Mutating a minibinder against a glycosyl hydrolase family 30 domain protein

The target is a glycosyl hydrolase family 30 beta sandwich domain-containing protein from Streptomycetaceae.

Target sequence: MARVAVPVTQSSRAGTTLPAATTGDATNNHSVANDGRVILMVKNTNASSTARSITFLLTATVDGLSVTSRVESIPAGETQLFGPFDPNTYGTTMSVDVAHAELVINAIRV

Starting binder sequence: SNNSPFSPREFVSFMMRVERLLPRSPDEASDAEVVAAFKRELARSDSPAARWFREHVNPDSTPLSEVAANLRELMRRARERLREMQ

Predicted complex (target, then binder):
Amino acid sequence: MARVAVPVTQSSRAGTTLPAATTGDATNNHSVANDGRVILMVKNTNASSTARSITFLLTATVDGLSVTSRVESIPAGETQLFGPFDPNTYGTTMSVDVAHAELVINAIRV
Amino acid sequence: SNNSPFSPREFVSFMMRVERLLPRSPDEASDAEVVAAFKRELARSDSPAARWFREHVNPDSTPLSEVAANLRELMRRARERLREMQ
Repeated sequence: MARVAVPVTQSSRAGTTLPAATTGDATNNHSVANDGRVILMVKNTNASSTARSITFLLTATVDGLSVTSRVESIPAGETQLFGPFDPNTYGTTMSVDVAHAELVINAIRV
Repeated sequence: SNNSPFSPREFVSFMMRVERLLPRSPDEASDAEVVAAFKRELARSDSPAARWFREHVNPDSTPLSEVAANLRELMRRARERLREMQ
């Protein structure tokens, strides 16, 4: 199963209209093109009090071994900004897992 | 190619310091004890490995057992590497 790509929006001095967020796909998960200048804007749209988790998968290895990826919990109703992500650590195509479709994602290159 | 964020010597040094903070052997220590030792080493060290792990690994992530299992595997590999360095 292929990960759903999150489009990367380039910021600009003239202003760039933010596109509709990509809905989290907890089955296929996501990929993000990553040159080290990309941040993720992630909103948890849960209408109550349920926090939802997002995982930024590491591609770096330590002596050939995988390392547990960073997991962050986003409270209901919050929008959080993550990154930037070192491509040597997270890859030039970063894998992002979401726990729930209530997470919606924009990727912004600065 | 190997994209390791620090040298083998630094890796071994860091993981052996974590192991020394355990109250018992890595295989006998509970998941909570393993993660606590890791967090204690992160809190007291500014070595290259400590900085990297602080930045990229969240030891409070769920599930605890996955973090602990990964740390035990890293400690085992570090012991193997240490033997090879002799």

All structures and binding outcomes here are computed predictions, untested by experiment.

What does N70Q do to the starting binder? Its Asn70, in helix 4, hydrogen-bonds to the backbone of target Ser66 and Thr68 and to the Thr68 side chain, and rests against Val67 and Thr68.

Result: The mutation is predicted to diminish binding, so the starting design remains the current lead. No reliable pose emerges to explain why.

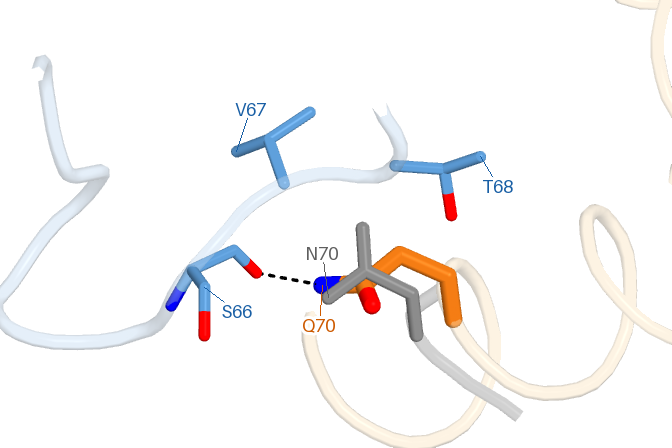
N70Q near target Ser66, Val67 and Thr68, with the old side chain gray, the new one orange and target residues blue. The close-ups each come from a single predicted structure, whose polar contacts are dashed; only those that persist from model to model count as bonds in the text.

How does H56N fare? Binder His56, in helix 3, lies against target Thr89 and Tyr90 and hydrogen-bonds to Tyr90.

Result: H56N is predicted to boost binding, and this mutant becomes the current lead. Asn56 keeps those contacts, while binder Trp52 gains a hydrogen bond to target Thr89. The smaller side chain may let the tryptophan settle.

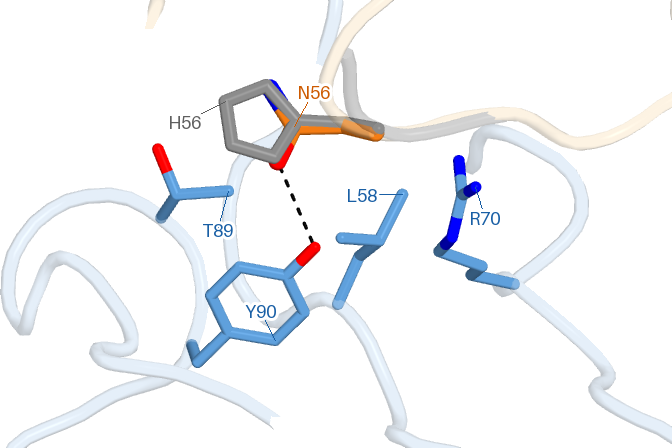
H56N with target Leu58, Arg70, Thr89 and Tyr90.

What follows from W52F? Besides that hydrogen bond, binder Trp52 in helix 3 packs against target Val62, Val67 and Thr89.

Result: Diminished binding is predicted, and Trp52 stays. Phe52 reaches only target Ala60, although binder Phe53 now meets target Val67 and binder Asn56 meets target Leu58. The smaller ring lacks a hydrogen-bond donor and probably cannot span the patch.

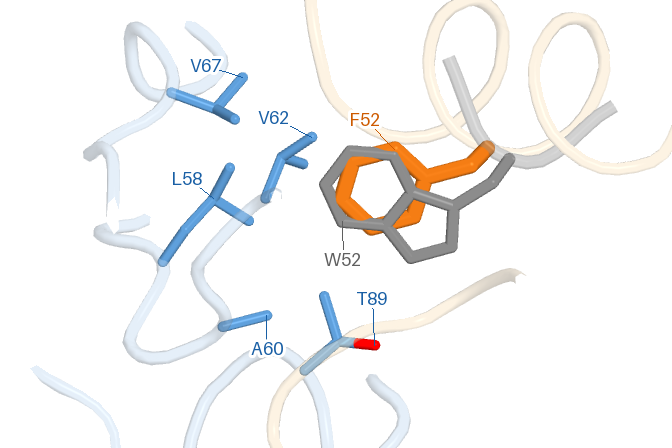
W52F with target Leu58, Ala60, Val62, Val67 and Thr89.

What if N3S accompanies W52F? Binder loop residue Asn3 only grazes target Thr59, Ala60, Thr61 and Asn88, while Trp52 covers the patch just described.

Result: The pair is predicted to diminish binding and is dropped. Ser3 brushes target Ala60 and Thr61, and Phe52 behaves as before, making the missing tryptophan the likely cause.

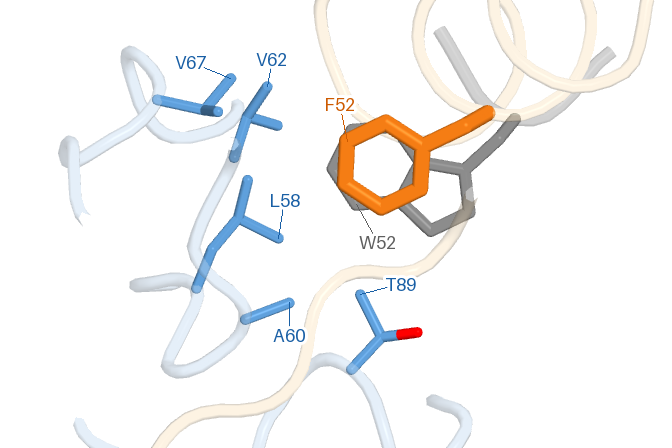
W52F in the double mutant, with target Leu58, Ala60, Val62, Val67 and Thr89.

What is the effect of M75L? Binder Met75, in helix 4, has no lasting contact with the target.

Result: Predicted binding is essentially unchanged, and Met75 is kept. Leucine makes no lasting contact either, which probably explains the tolerance.

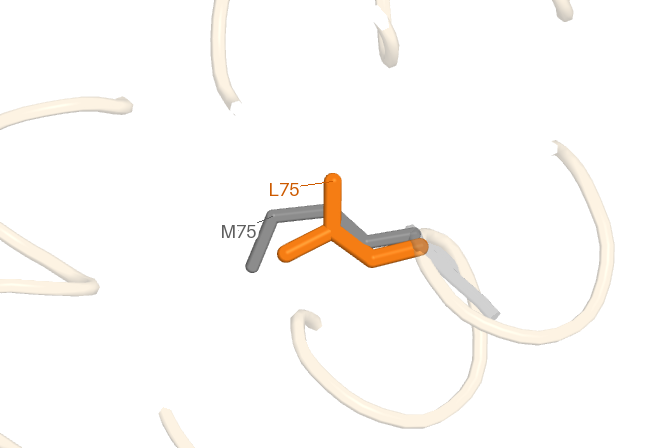
M75L, with no target residue near enough to draw.

How does R77F turn out? Binder Arg77, in helix 4, hydrogen-bonds to the backbone of target Asp63 and lies along Asp63 and Leu65.

Result: It is predicted to diminish binding greatly and is discarded. The mutant has no dependable pose, but phenylalanine offers neither a hydrogen-bond donor nor a positive charge, both plausibly useful beside an aspartate.

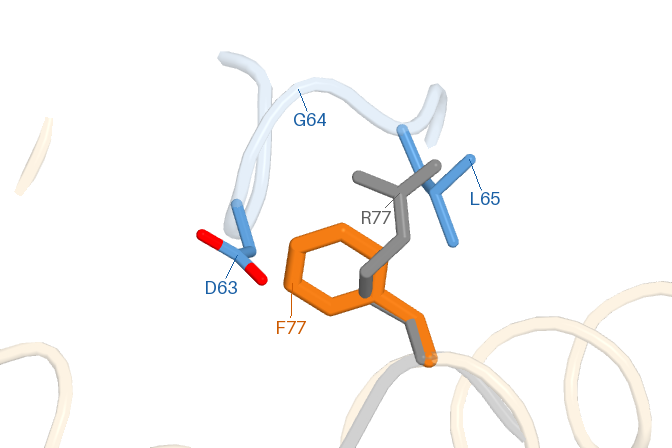
R77F overlaid on the earlier pose, with target Asp63, Gly64 and Leu65.

What do N3S and P8S do together? Binder Asn3 skims target Thr59 to Thr61 and Asn88, while binder Pro8, in helix 1, makes no persistent contact.

Result: Binding is predicted to stay about level, and neither mutation is adopted. Ser3 grazes target Thr61 and Asn88, and Ser8 grazes target Asp63, presumably too lightly to matter.

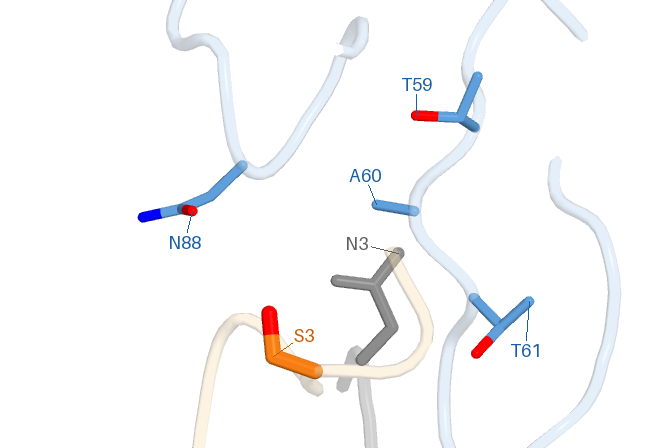
N3S with target Thr59, Ala60, Thr61 and Asn88.

What about N3Y with F11I? Binder Asn3 has those same light contacts, and binder Phe11, in helix 1, presses on target Val62 and Asp63.

Result: Sharply diminished binding is predicted, so the current lead stands. No trustworthy pose is found. Losing the ring over Val62 may hurt, as may added bulk at position 3, but the effects cannot be separated.

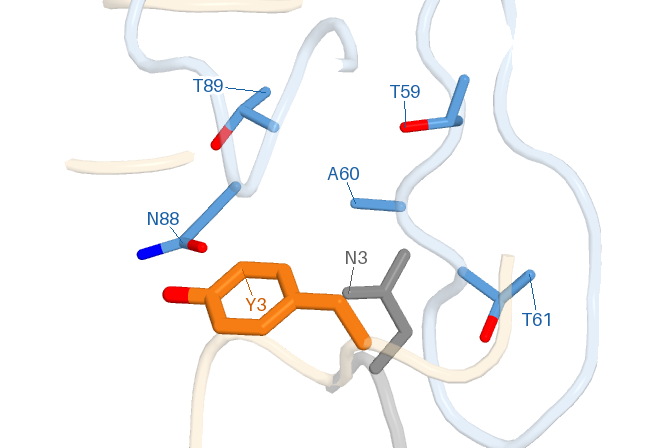
N3Y with target Thr59, Ala60, Thr61, Asn88 and Thr89.

What happens with N58R? Binder Asn58, in the loop after helix 3, sits against target Arg70 and hydrogen-bonds to Glu72.

Result: N58R is predicted to diminish binding and is set aside. Arg58 touches both target residues and forms a salt bridge with Glu72, but repulsion from nearby Arg70 may outweigh that gain.

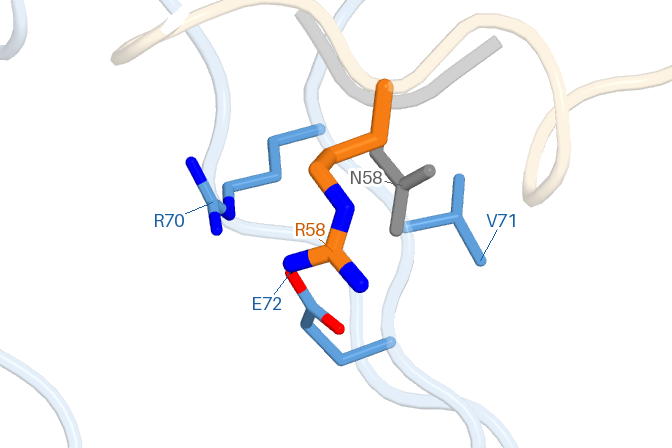
N58R with target Arg70, Val71 and Glu72.

How does N58K compare with the current lead? It replaces the same asparagine beside target Arg70 and Glu72.

Result: Lysine is also predicted to diminish binding, so Asn58 remains. Lys58 forms the Glu72 salt bridge while lying against Arg70, and binder Thr62 gains contact with target Val71. Both mutants suggest that a salt bridge must be weighed against neighboring like charges.

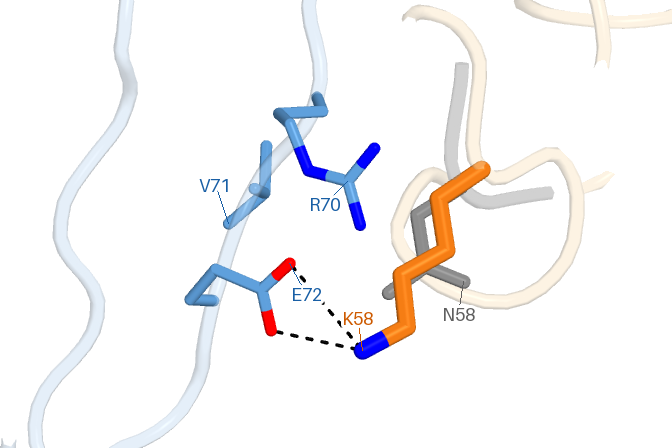
N58K with target Arg70, Val71 and Glu72.

What comes of N56Y with R77N? Binder Asn56 touches target Thr89 and hydrogen-bonds to Tyr90, while binder Arg77 engages target Asp63 and Leu65.

Result: Together they are predicted to diminish binding greatly, and both are dropped. No reliable pose is available. Tyrosine may crowd its site, and asparagine may fall short of Asp63.

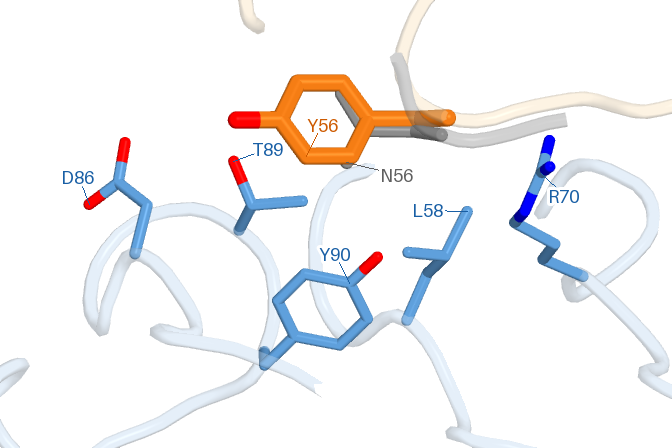
N56Y with target Leu58, Arg70, Asp86, Thr89 and Tyr90.

What does S61D do? Binder loop residue Ser61 rests on target Val71 and hydrogen-bonds to its backbone.

Result: The prediction is diminished binding, leaving the current lead in place. Asp61 still touches Val71, and binder Phe53 picks up target Val67, but the backbone bond disappears. Aspartate's inability to donate a hydrogen bond, or its charge near target Glu72, could be responsible.

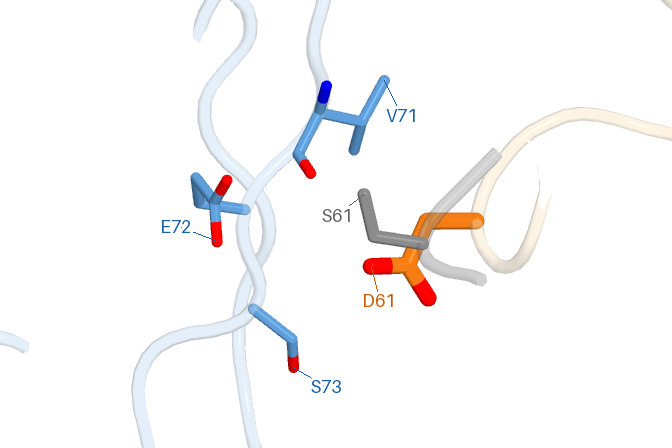
S61D with target Val71, Glu72 and Ser73.

How do E66Q and R77V fare together? In the binder's helix 4, Glu66 brushes target Thr68, and Arg77 holds target Asp63 and Leu65.

Result: Greatly diminished binding is predicted, and neither is kept. The pose is uncertain, but every mutant lacking Arg77 has fared similarly, pointing to its loss as the likely cause.

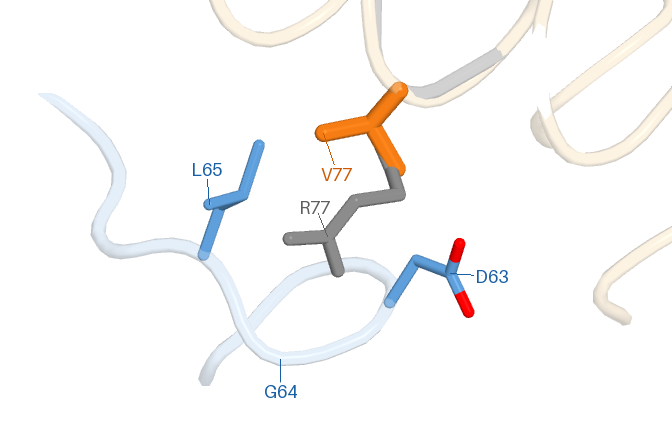
R77V overlaid on the earlier pose, with target Asp63, Gly64 and Leu65.

What follows from L74I? Binder Leu74, in helix 4, nestles against target Val62 and Leu65.

Result: The swap is predicted to diminish binding, so Leu74 stays. Ile74 only skims target Val62 and Leu65 to Val67, though binder Asn3 gains a backbone-to-backbone hydrogen bond with target Thr61. Branching nearer the backbone probably spoils the hydrophobic fit.

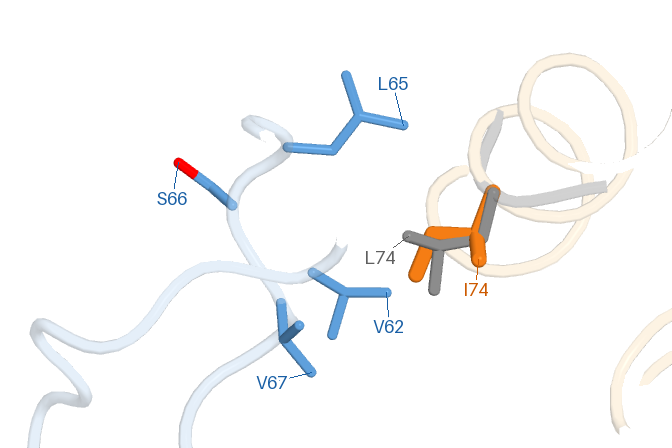
L74I with target Val62, Leu65, Ser66 and Val67.

What is the effect of V57Q? Binder loop residue Val57 makes only glancing contact with target Val67, Thr68 and Arg70.

Result: V57Q is predicted to boost binding and joins H56N in the current lead. Gln57 hydrogen-bonds to the backbone and side chain of target Thr68, which valine's side chain cannot do, and this likely drives the gain. Binder Asn3 gains a hydrogen bond to the backbone of target Asn88, the binder's Arg54 backbone bonds to target Arg70, and binder Trp52 reaches target Leu58. In exchange, binder Asn58 leaves target Arg70, and binder Ser61 and Asn70 lose their bonds to the target's Val71 backbone and Thr68 side chain, respectively.

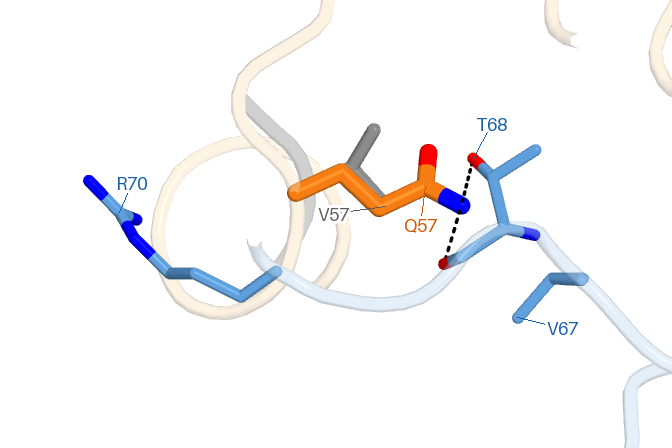
V57Q with target Val67, Thr68 and Arg70.

What does E66Q do alone? Binder Glu66 now leans on target Thr68.

Result: Predicted binding holds about steady, and Glu66 is retained. Gln66 makes the same contact, suggesting that charge matters little here.

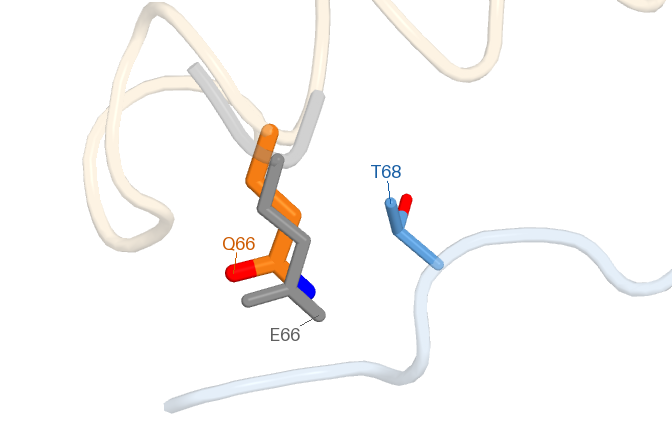
E66Q with target Thr68.

What about F6K with E55I? Binder loop residue Phe6 covers target Val62, and the backbone of binder Glu55, in helix 3, hydrogen-bonds to target Arg70.

Result: This pair is predicted to diminish binding severely and is discarded. No dependable pose emerges. A charged lysine probably suits the nonpolar Val62 poorly, though E55I may contribute.

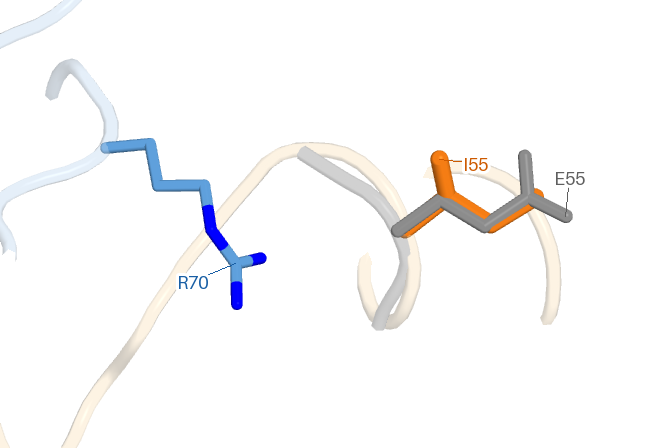
E55I with target Arg70.

What comes of N2S with N70Q? Binder loop residue Asn2 grazes target Thr61 and Gly64. Binder Asn70 bonds to the backbone of target Ser66 and Thr68 and contacts Val67 and Thr68.

Result: Binding is predicted to diminish greatly, and the current lead stands. Ser2 bonds to the backbone of target Thr59, while Gln70 keeps the packing without the hydrogen bonds. Binder Pro5 and Glu66 lose contact with target Val62 and Thr68, respectively. An amide left without partners might explain why both Gln70 mutants suffer, though N2S is not tested alone.

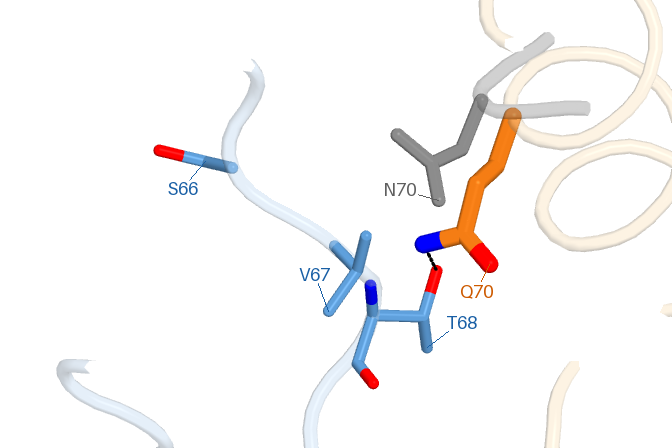
N70Q with target Ser66, Val67 and Thr68.

What happens with S61N and N70M? Binder Ser61 now simply rests on target Val71, while binder Asn70 bonds to and lies along target Ser66 to Thr68.

Result: The pair is predicted to boost binding, and both enter the current lead. Asn61 keeps the Val71 contact and restores the backbone hydrogen bond. Met70 packs against target Val67 and Thr68, while binder Leu74 loses a contact with Val67. Like glutamine, methionine gives up the backbone bonds, but it may cost less because it leaves no amide unpaired. Neither mutation can be credited alone.

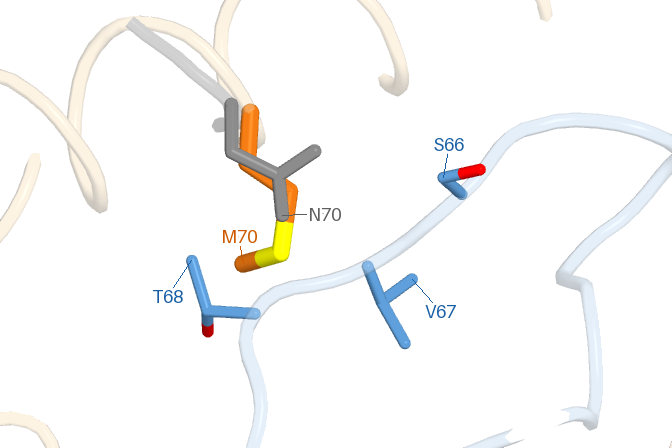
N70M with target Ser66, Val67 and Thr68.

The best design carries H56N, V57Q, S61N and N70M, which together are predicted to boost binding greatly over the start, with a confidently modelled interface.

Final binder sequence: SNNSPFSPREFVSFMMRVERLLPRSPDEASDAEVVAAFKRELARSDSPAARWFRENQNPDNTPLSEVAAMLRELMRRARERLREMQ

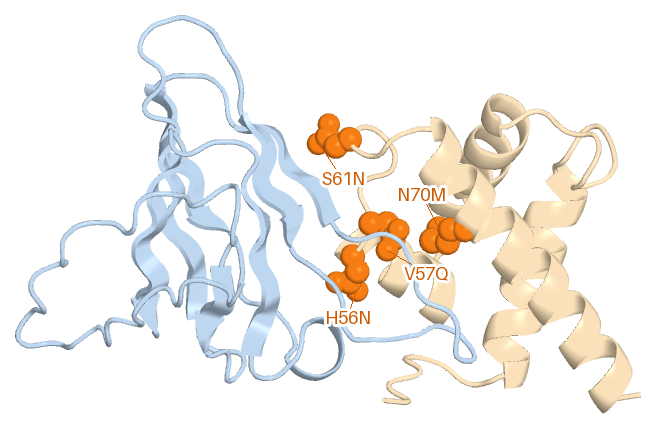
The final complex, with the target pale blue, the binder pale orange and side chains that differ from the start as orange spheres.

The predictions favor a binder that covers the target's loop residues Val62, Leu65 and Val67 with well-fitted nonpolar side chains. Trp52 and Leu74 outperform close relatives, and Pro5, Phe6, Phe11 and Met70 extend that cover. Target Asp63 pairs with long, positive side chains: binder Arg77 and Arg81 both form salt bridges with it in the final model.

Around this core, the predictions favor neutral amides with hydrogen-bond partners: binder Asn56 for target Tyr90, Gln57 for Thr68, Asn58 for Val71 and Glu72, and Asn61 for Val71. They disfavor replacing Arg77 or placing phenylalanine at binder position 52, positive charge at 58, aspartate at 61, glutamine at 70 or isoleucine at 74.